Client: Here is my target, the UPF0386 protein Smed_0945 from Sinorhizobium medicae: MDISRAEQRILHHLAQGGRIEITREGKTITEIRCFTRDGWVYPGVDLELFRKLKRKRAIRSSAGKPYRITERGVRSELNNR

And here is the starting design, an 88-residue minibinder: SSFNEEEARVAEEAVSVLKKLLREIASPETTASALEDIIKALKGLDDKFLRNMGAYLQDIVKYIKKKGKVPEEPLKVVVKMLEFALSQ

Folding the sequences together gives this model.
Amino acid sequence: MDISRAEQRILHHLAQGGRIEITREGKTITEIRCFTRDGWVYPGVDLELFRKLKRKRAIRSSAGKPYRITERGVRSELNNR
Amino acid sequence: SSFNEEEARVAEEAVSVLKKLLREIASPETTASALEDIIKALKGLDDKFLRNMGAYLQDIVKYIKKKGKVPEEPLKVVVKMLEFALSQ
Repeated sequence: MDISRAEQRILHHLAQGGRIEITREGKTITEIRCFTRDGWVYPGVDLELFRKLKRKRAIRSSAGKPYRITERGVRSELNNR
Repeated sequence: SSFNEEEARVAEEAVSVLKKLLREIASPETTASALEDIIKALKGLDDKFLRNMGAYLQDIVKYIKKKGKVPEEPLKVVVKMLEFALSQ
């Protein structure tokens, strides 16, 4: 899986226990927040990065719960060279 | 790394200062002051990731000023993220 440096950084953060929460108004995503394990808002995840990581199956959500790194995402982060 | 010379220098200095703050018993006021210097340098850079680390540190400074405590965990997160980016 080819992932950018910016995507690798987000996966590295999520591998530490973080999560991504999205806010919607109807079908439109109006806010994306990435949290550390302890609940601090980690900046730098925008809609473009979120969609790329989701399309590559590096992050996943079940039943509208927060997005977390997948096994595929962990492998991609570990192969950071 | 993908950083130019100035970006790498600022990121490396930020890591150095953060590690020192985490090792030493420094007052919340001293810690906030040191972080503000790092924040200024990071926010002055063109690189979006480094400006974002500056913004994250600003939230930590707000917490320190409001609570009178230094939250070690988010500072460690910044160190890990800067080191990772420098290694790319």

How does it sit on the target?

Consultant: Every structure and binding effect we discuss is computed, not measured. The binder mainly uses helices 3 and 4. Its Y56, I60, Y63, P71 and P74 gather around W40 in a target loop, while its M81 and F84 lie against the target helix carrying R9 and H12. Both ends of the binder reach target R5 and R9.

Client: The first trial combines I60Y and S87W. Binder I60 touches target W40, while S87, in helix 4, has no lasting contact. True or false: this variant no longer binds as well as the start.

Consultant: True, it is predicted to bind far less well. No reliable bound arrangement emerges. Tyrosine may crowd W40, but the two mutations cannot be judged separately.

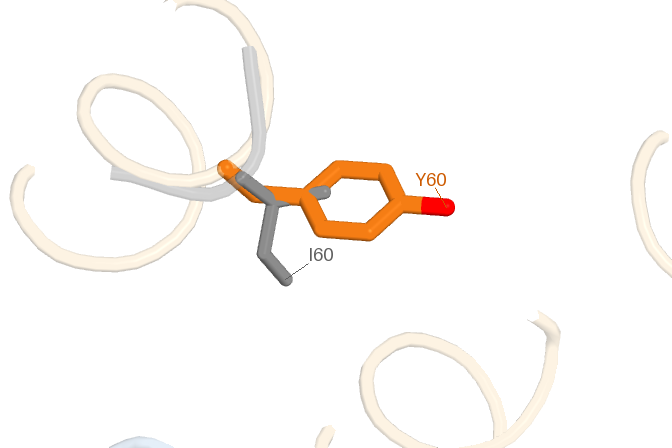
I60Y with the old binder laid onto the new pose, old side chain gray and new orange; target residues, otherwise blue, are too distant to appear. Here and below, any dashes link polar atoms that lie close in one sampled model; the description keeps to bonds found in a majority of the models.

Client: Binder Y56 lies along target W40, V41, Y42 and P43, and binder P74 meets W40. Does the Y56V and P74V variant outperform the start?

Consultant: No, it is predicted to underperform badly, and its placement is uncertain. Valine probably cannot cover the loop as a ring does, though losing the proline may also matter.

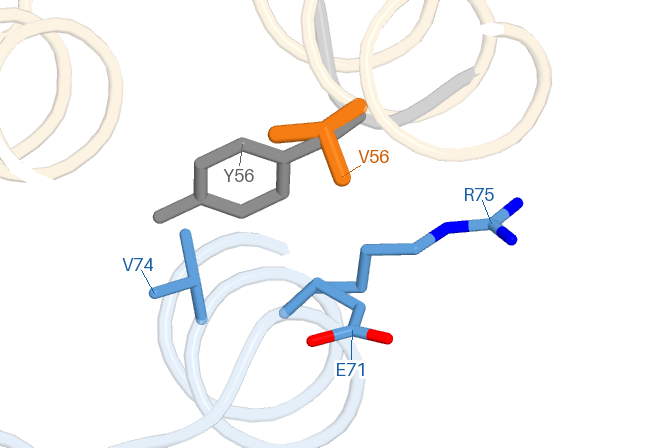
Y56V with the old binder overlaid on the new pose, beside target E71, V74 and R75.

Client: S2, in the binder's opening loop, touches target R5 and hydrogen-bonds to R9. What's the verdict on S2G?

Consultant: Indifferent: no real change in predicted binding, so the start stays. Glycine only grazes R5, but the backbone of binder S1 now bonds to R9, which may compensate.

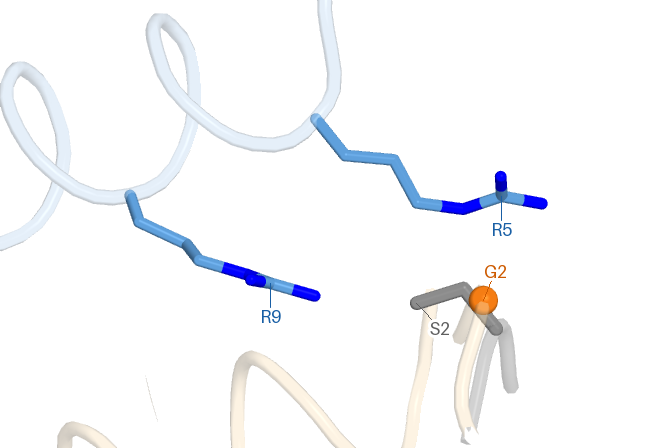
S2G beside target R5 and R9.

Client: In helix 4, binder K80 touches target Q16, and F84 rests against target Q8, R9 and H12. Does K80H with F84N favour binding or disfavour it?

Consultant: It strongly disfavours it in the prediction, leaving no dependable pose. Losing the broad phenyl surface is a plausible cause, though this trial cannot separate the two.

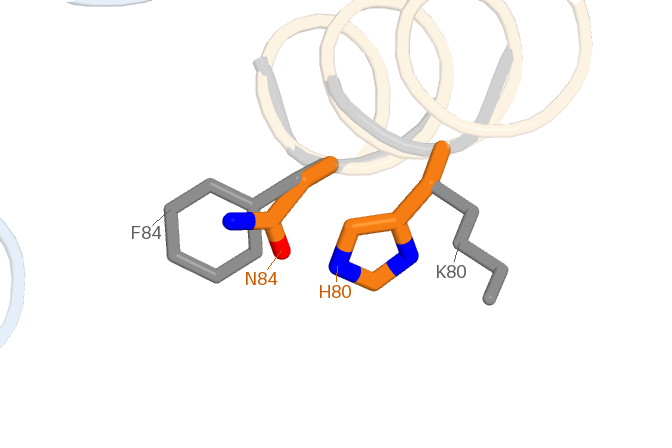
F84N and K80H with the old binder overlaid on the new pose, and no target residue near enough to draw.

Client: Binder D59, in helix 3, just brushes target W40. Is binding lower or higher after D59Q?

Consultant: Higher, as modelled, making this the best design so far. Q59 lies against target W40 and V41 and hydrogen-bonds to the V41 backbone. The longer, neutral side chain probably helps because it reaches the loop and can donate a hydrogen bond, which aspartate normally cannot.

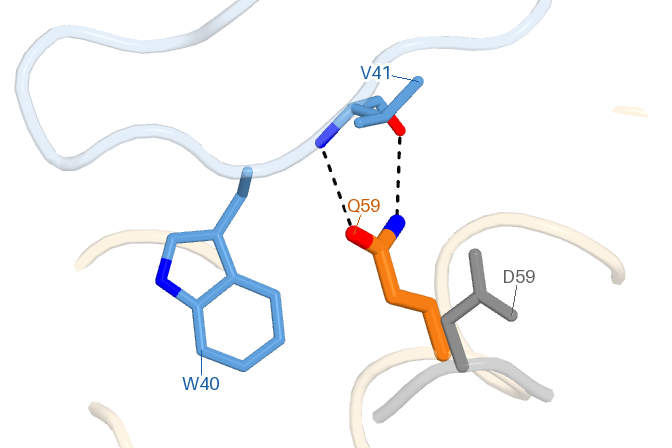
D59Q beside target W40 and V41.

Client: On that design, what's the likely effect of F49Y with P74F? Binder F49, in helix 3, touches target R9, and P74 touches target W40.

Consultant: Likely a large loss in predicted binding. Y49 adds contact with target Y42 and F74 with target D38, but binder M53 and Y56 lose Y42, and Y56 also loses target P43. The added bulk may disturb the existing fit.

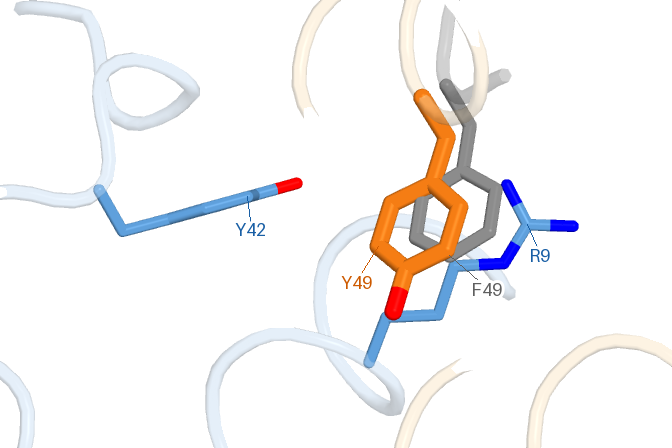
F49Y beside target R9 and Y42.

Client: Binder Y63 meets target W40, and F84 now spans target Q8, R9, H12 and E77. True or false: with Y63I and F84S, binding falls short of the best design so far.

Consultant: True, computed binding is much weaker, with no trustworthy pose. Each main patch loses an aromatic ring, and either loss could be responsible.

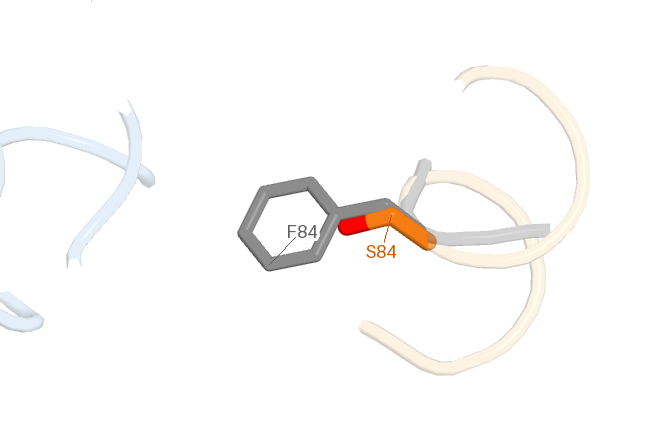
F84S with the old binder overlaid on the new pose, and no target residue within drawing range.

Client: Does F84N alone, replacing that same ring against the target helix, outperform the best design so far?

Consultant: No, it is predicted to underperform by a wide margin, and the binder finds no clear seat. This isolates position 84: a small polar amide apparently cannot replace a ring spread across several target side chains.

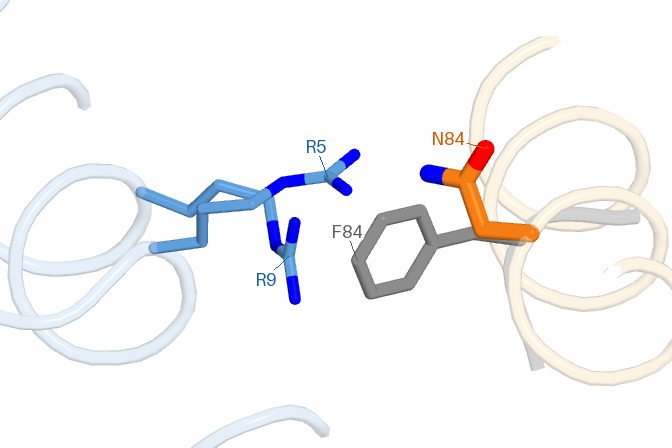
F84N with the old binder overlaid on the new pose, beside target R5 and R9.

Client: With Q59 in place, binder S2 still contacts target R5 and R9. Does S2G favour binding or disfavour it here?

Consultant: Neither, the prediction suggests, so S2 stays. Again glycine skims R5 while the binder's S1 backbone bonds to R9, so the serine side chain seems dispensable.

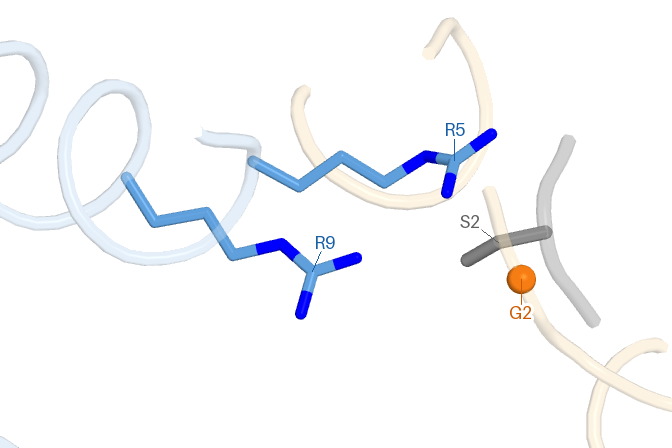
S2G with target R5 and R9 drawn.

Client: Binder F49 touches target R9, while the terminal Q88 touches target R5 and R9 and hydrogen-bonds to Q8 and R9. Is binding lower or higher after F49Q and Q88D?

Consultant: Far lower, as computed, and the pose is too uncertain to read. Aspartate might seem suited to arginines, but the pair removes a ring and shortens a hydrogen-bonding side chain, possibly undoing the fit around R9.

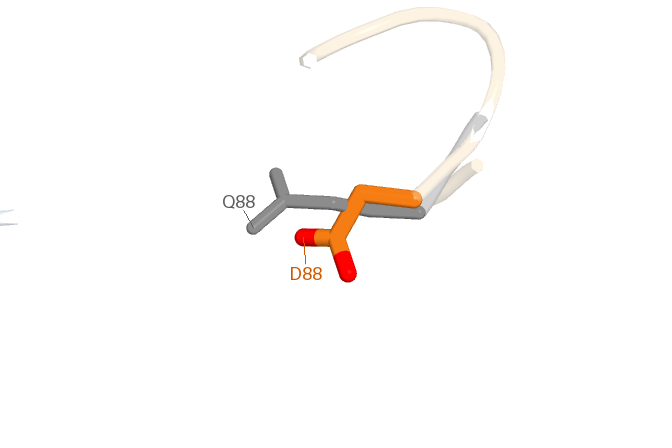
Q88D with the old binder overlaid on the new pose, and no target residue close enough to show.

Client: What's the likely effect of S2G with K80N? Binder S2 contacts target R5 and R9, and K80 leans on target Q16.

Consultant: Likely a gain in predicted binding, and both mutations are carried forward. G2 hardly reaches R5, and N80 hydrogen-bonds to target H12. Since S2G alone changes little, K80N appears responsible. The new bond may help, as may removing a long, positive side chain near an arginine-bearing helix.

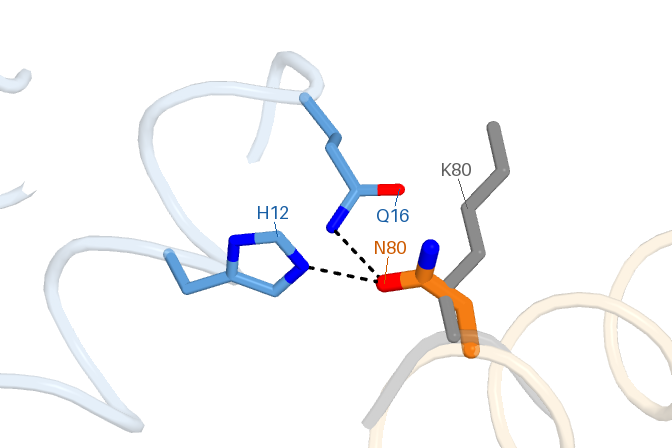
K80N beside target H12 and Q16.

Client: Binder I25 sits in a loop without steady target contact, while Y56 covers target T36 and W40 through P43. True or false: with I25K and Y56F, the binder no longer binds as well.

Consultant: False; it is predicted to bind better, and becomes the best design so far. K25 makes no steady contact either, and F56 keeps the same partners. Binder E73 regains hydrogen bonds to target T36 and the R37 and D38 backbone. Dropping the hydroxyl may suit a largely nonpolar patch, but the contacts don't settle which mutation helps.

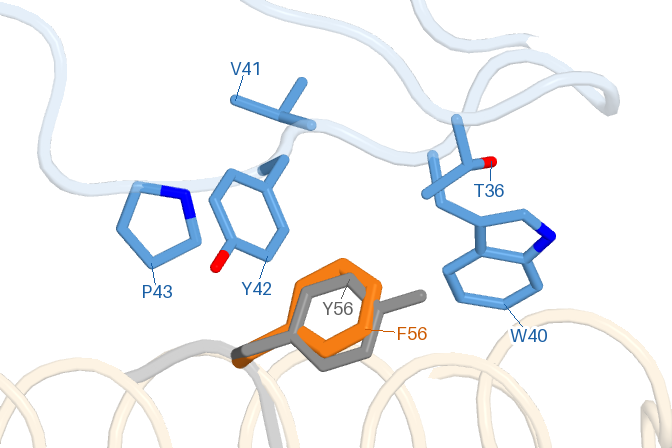
Y56F among target T36, W40, V41, Y42 and P43.

Client: Binder A85, in helix 4, scarcely reaches target R9. Does A85Q outperform the best design so far?

Consultant: No, its modelled binding is weaker. Q85 hydrogen-bonds to R9, but binder S1 and Q88 lose their bonds to it. The glutamine probably competes for an arginine that is already well served.

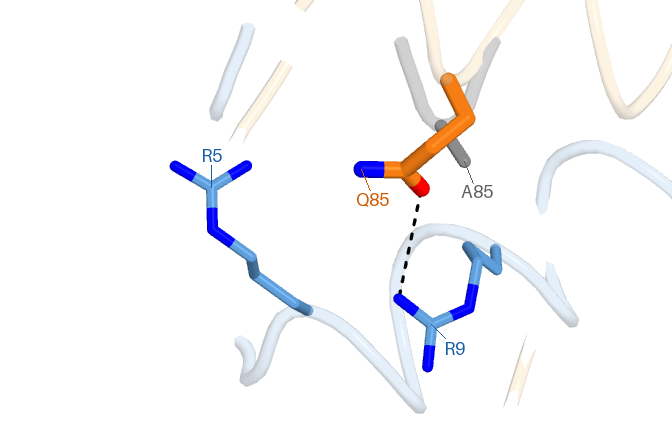
A85Q beside target R5 and R9.

Client: Binder Y63 touches target W40, and N80 bonds to target H12. What's the verdict on Y63V with N80T?

Consultant: Indifferent: predicted binding is about the same, and neither is kept. V63 still reaches W40, and T80 touches target Q16 in place of the H12 bond. Being short and uncharged may therefore matter more at 80 than that particular bond.

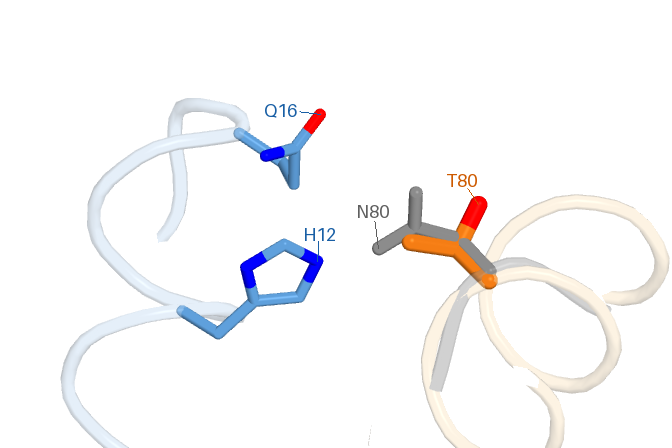
N80T beside target H12 and Q16.

Client: The binder's S1 backbone bonds to target R5 and R9, and A85 grazes R9. Does S1G with A85Q favour binding or disfavour it?

Consultant: It disfavours predicted binding. G1 only brushes R5, and Q85 again bonds to R9 while binder Q88 loses its bonds to target Q8 and R9. This resembles A85Q alone, so the same competition may be at work.

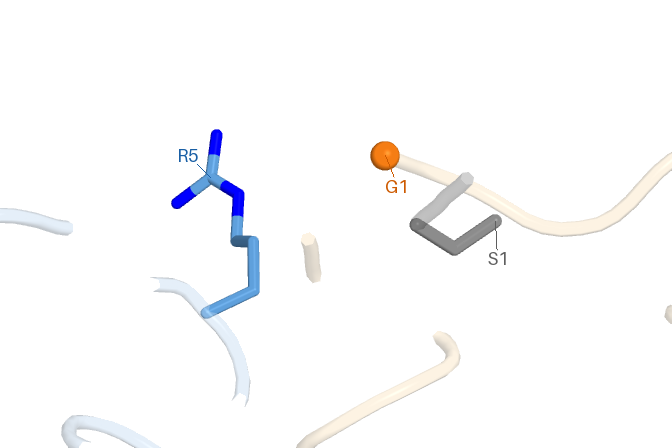
S1G beside target R5.

Client: Binder G44, in helix 2, has no regular target partner, and I60 rests on target W40. Is binding lower or higher after G44A and I60P?

Consultant: Neither; it is computed to be essentially the same, so the pair is left behind. A44 stays off the interface and P60 still meets W40. Proline usually strains a helix, and the contacts don't explain why it is tolerated here.

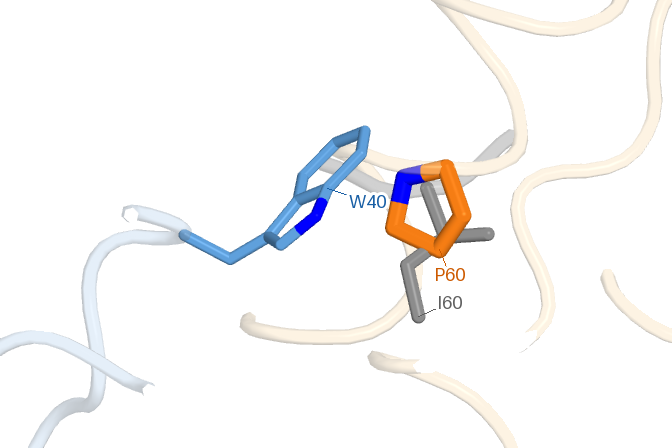
I60P beside target W40.

Client: Binder N52, in helix 3, touches target P43. Binder E73, in helix 4, bonds to target T36 and the R37 and D38 backbone, close to D38's like charge. What's the likely effect of N52D with E73S?

Consultant: Likely no real change in modelled binding, and neither is adopted. D52 keeps the P43 contact, and S73 hydrogen-bonds to D38. Relief from charge repulsion may offset the lost bonds.

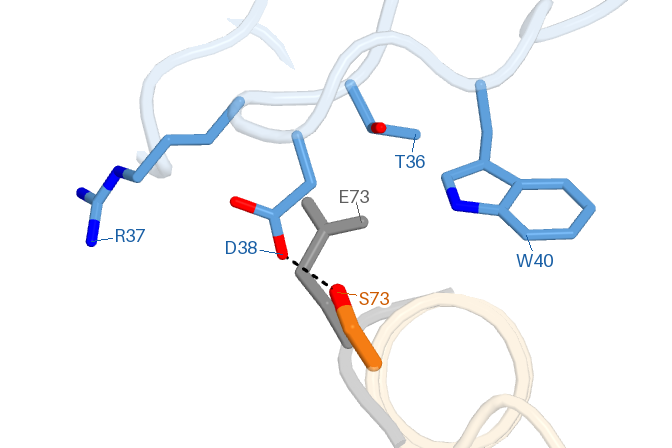
E73S beside target T36, R37, D38 and W40.

Client: Binder V77, in helix 4, sits against target T36 and Y42, and Q88 bonds to target R5, Q8 and R9. True or false: with V77N and Q88W, the binder no longer binds as well.

Consultant: True, it is expected to bind less well. N77 only skims target H13, Q16 and T36. W88 makes a backbone bond to R5 and lies against the target's Q8, N80 and R81, but the bonds to Q8 and R9 are gone, as are binder E73's bonds to the loop. Either lost nonpolar packing or lost hydrogen bonding could explain it.

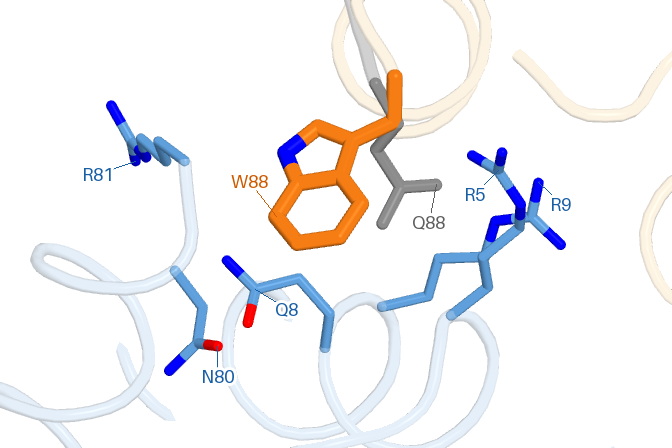
Q88W beside target R5, Q8, R9, N80 and R81.

Client: Which design comes out best overall?

Consultant: The one carrying S2G, I25K, Y56F, D59Q and K80N. It is predicted to bind far better than the start, with a confidently modelled interface: SGFNEEEARVAEEAVSVLKKLLREKASPETTASALEDIIKALKGLDDKFLRNMGAFLQQIVKYIKKKGKVPEEPLKVVVNMLEFALSQ

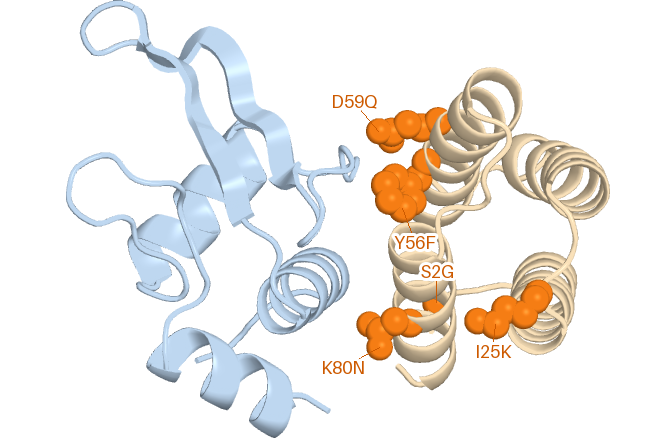
The whole final complex, target pale blue and binder pale orange, with side chains that differ from the start as orange spheres.

Client: So what does this target want from a binder?

Consultant: The predictions favour nonpolar cover over two patches, edged with neutral hydrogen-bonding groups. For the target loop from T36 to P43, that means an aromatic ring at binder position 56, supported by M53, P74 and V77, and a glutamine at 59 reaching the loop's backbone. Binder positions 60 and 63 accept some smaller nonpolar replacements.

For the target helix around R9 and H12, they favour phenylalanine at binder position 84, the clearest single requirement, alongside F49 and M81. A short, neutral polar residue suits 80, and glutamine at 88 supplies hydrogen bonds, with a small alanine at 85 leaving it room.

They argue against a small polar residue at 84 and against a rival for target R9 at 85. Extra bulk around target W40 and losing the ring at binder position 56 also look risky, though that evidence comes only from paired mutations. An added contact is worth little if it displaces ones that already fit.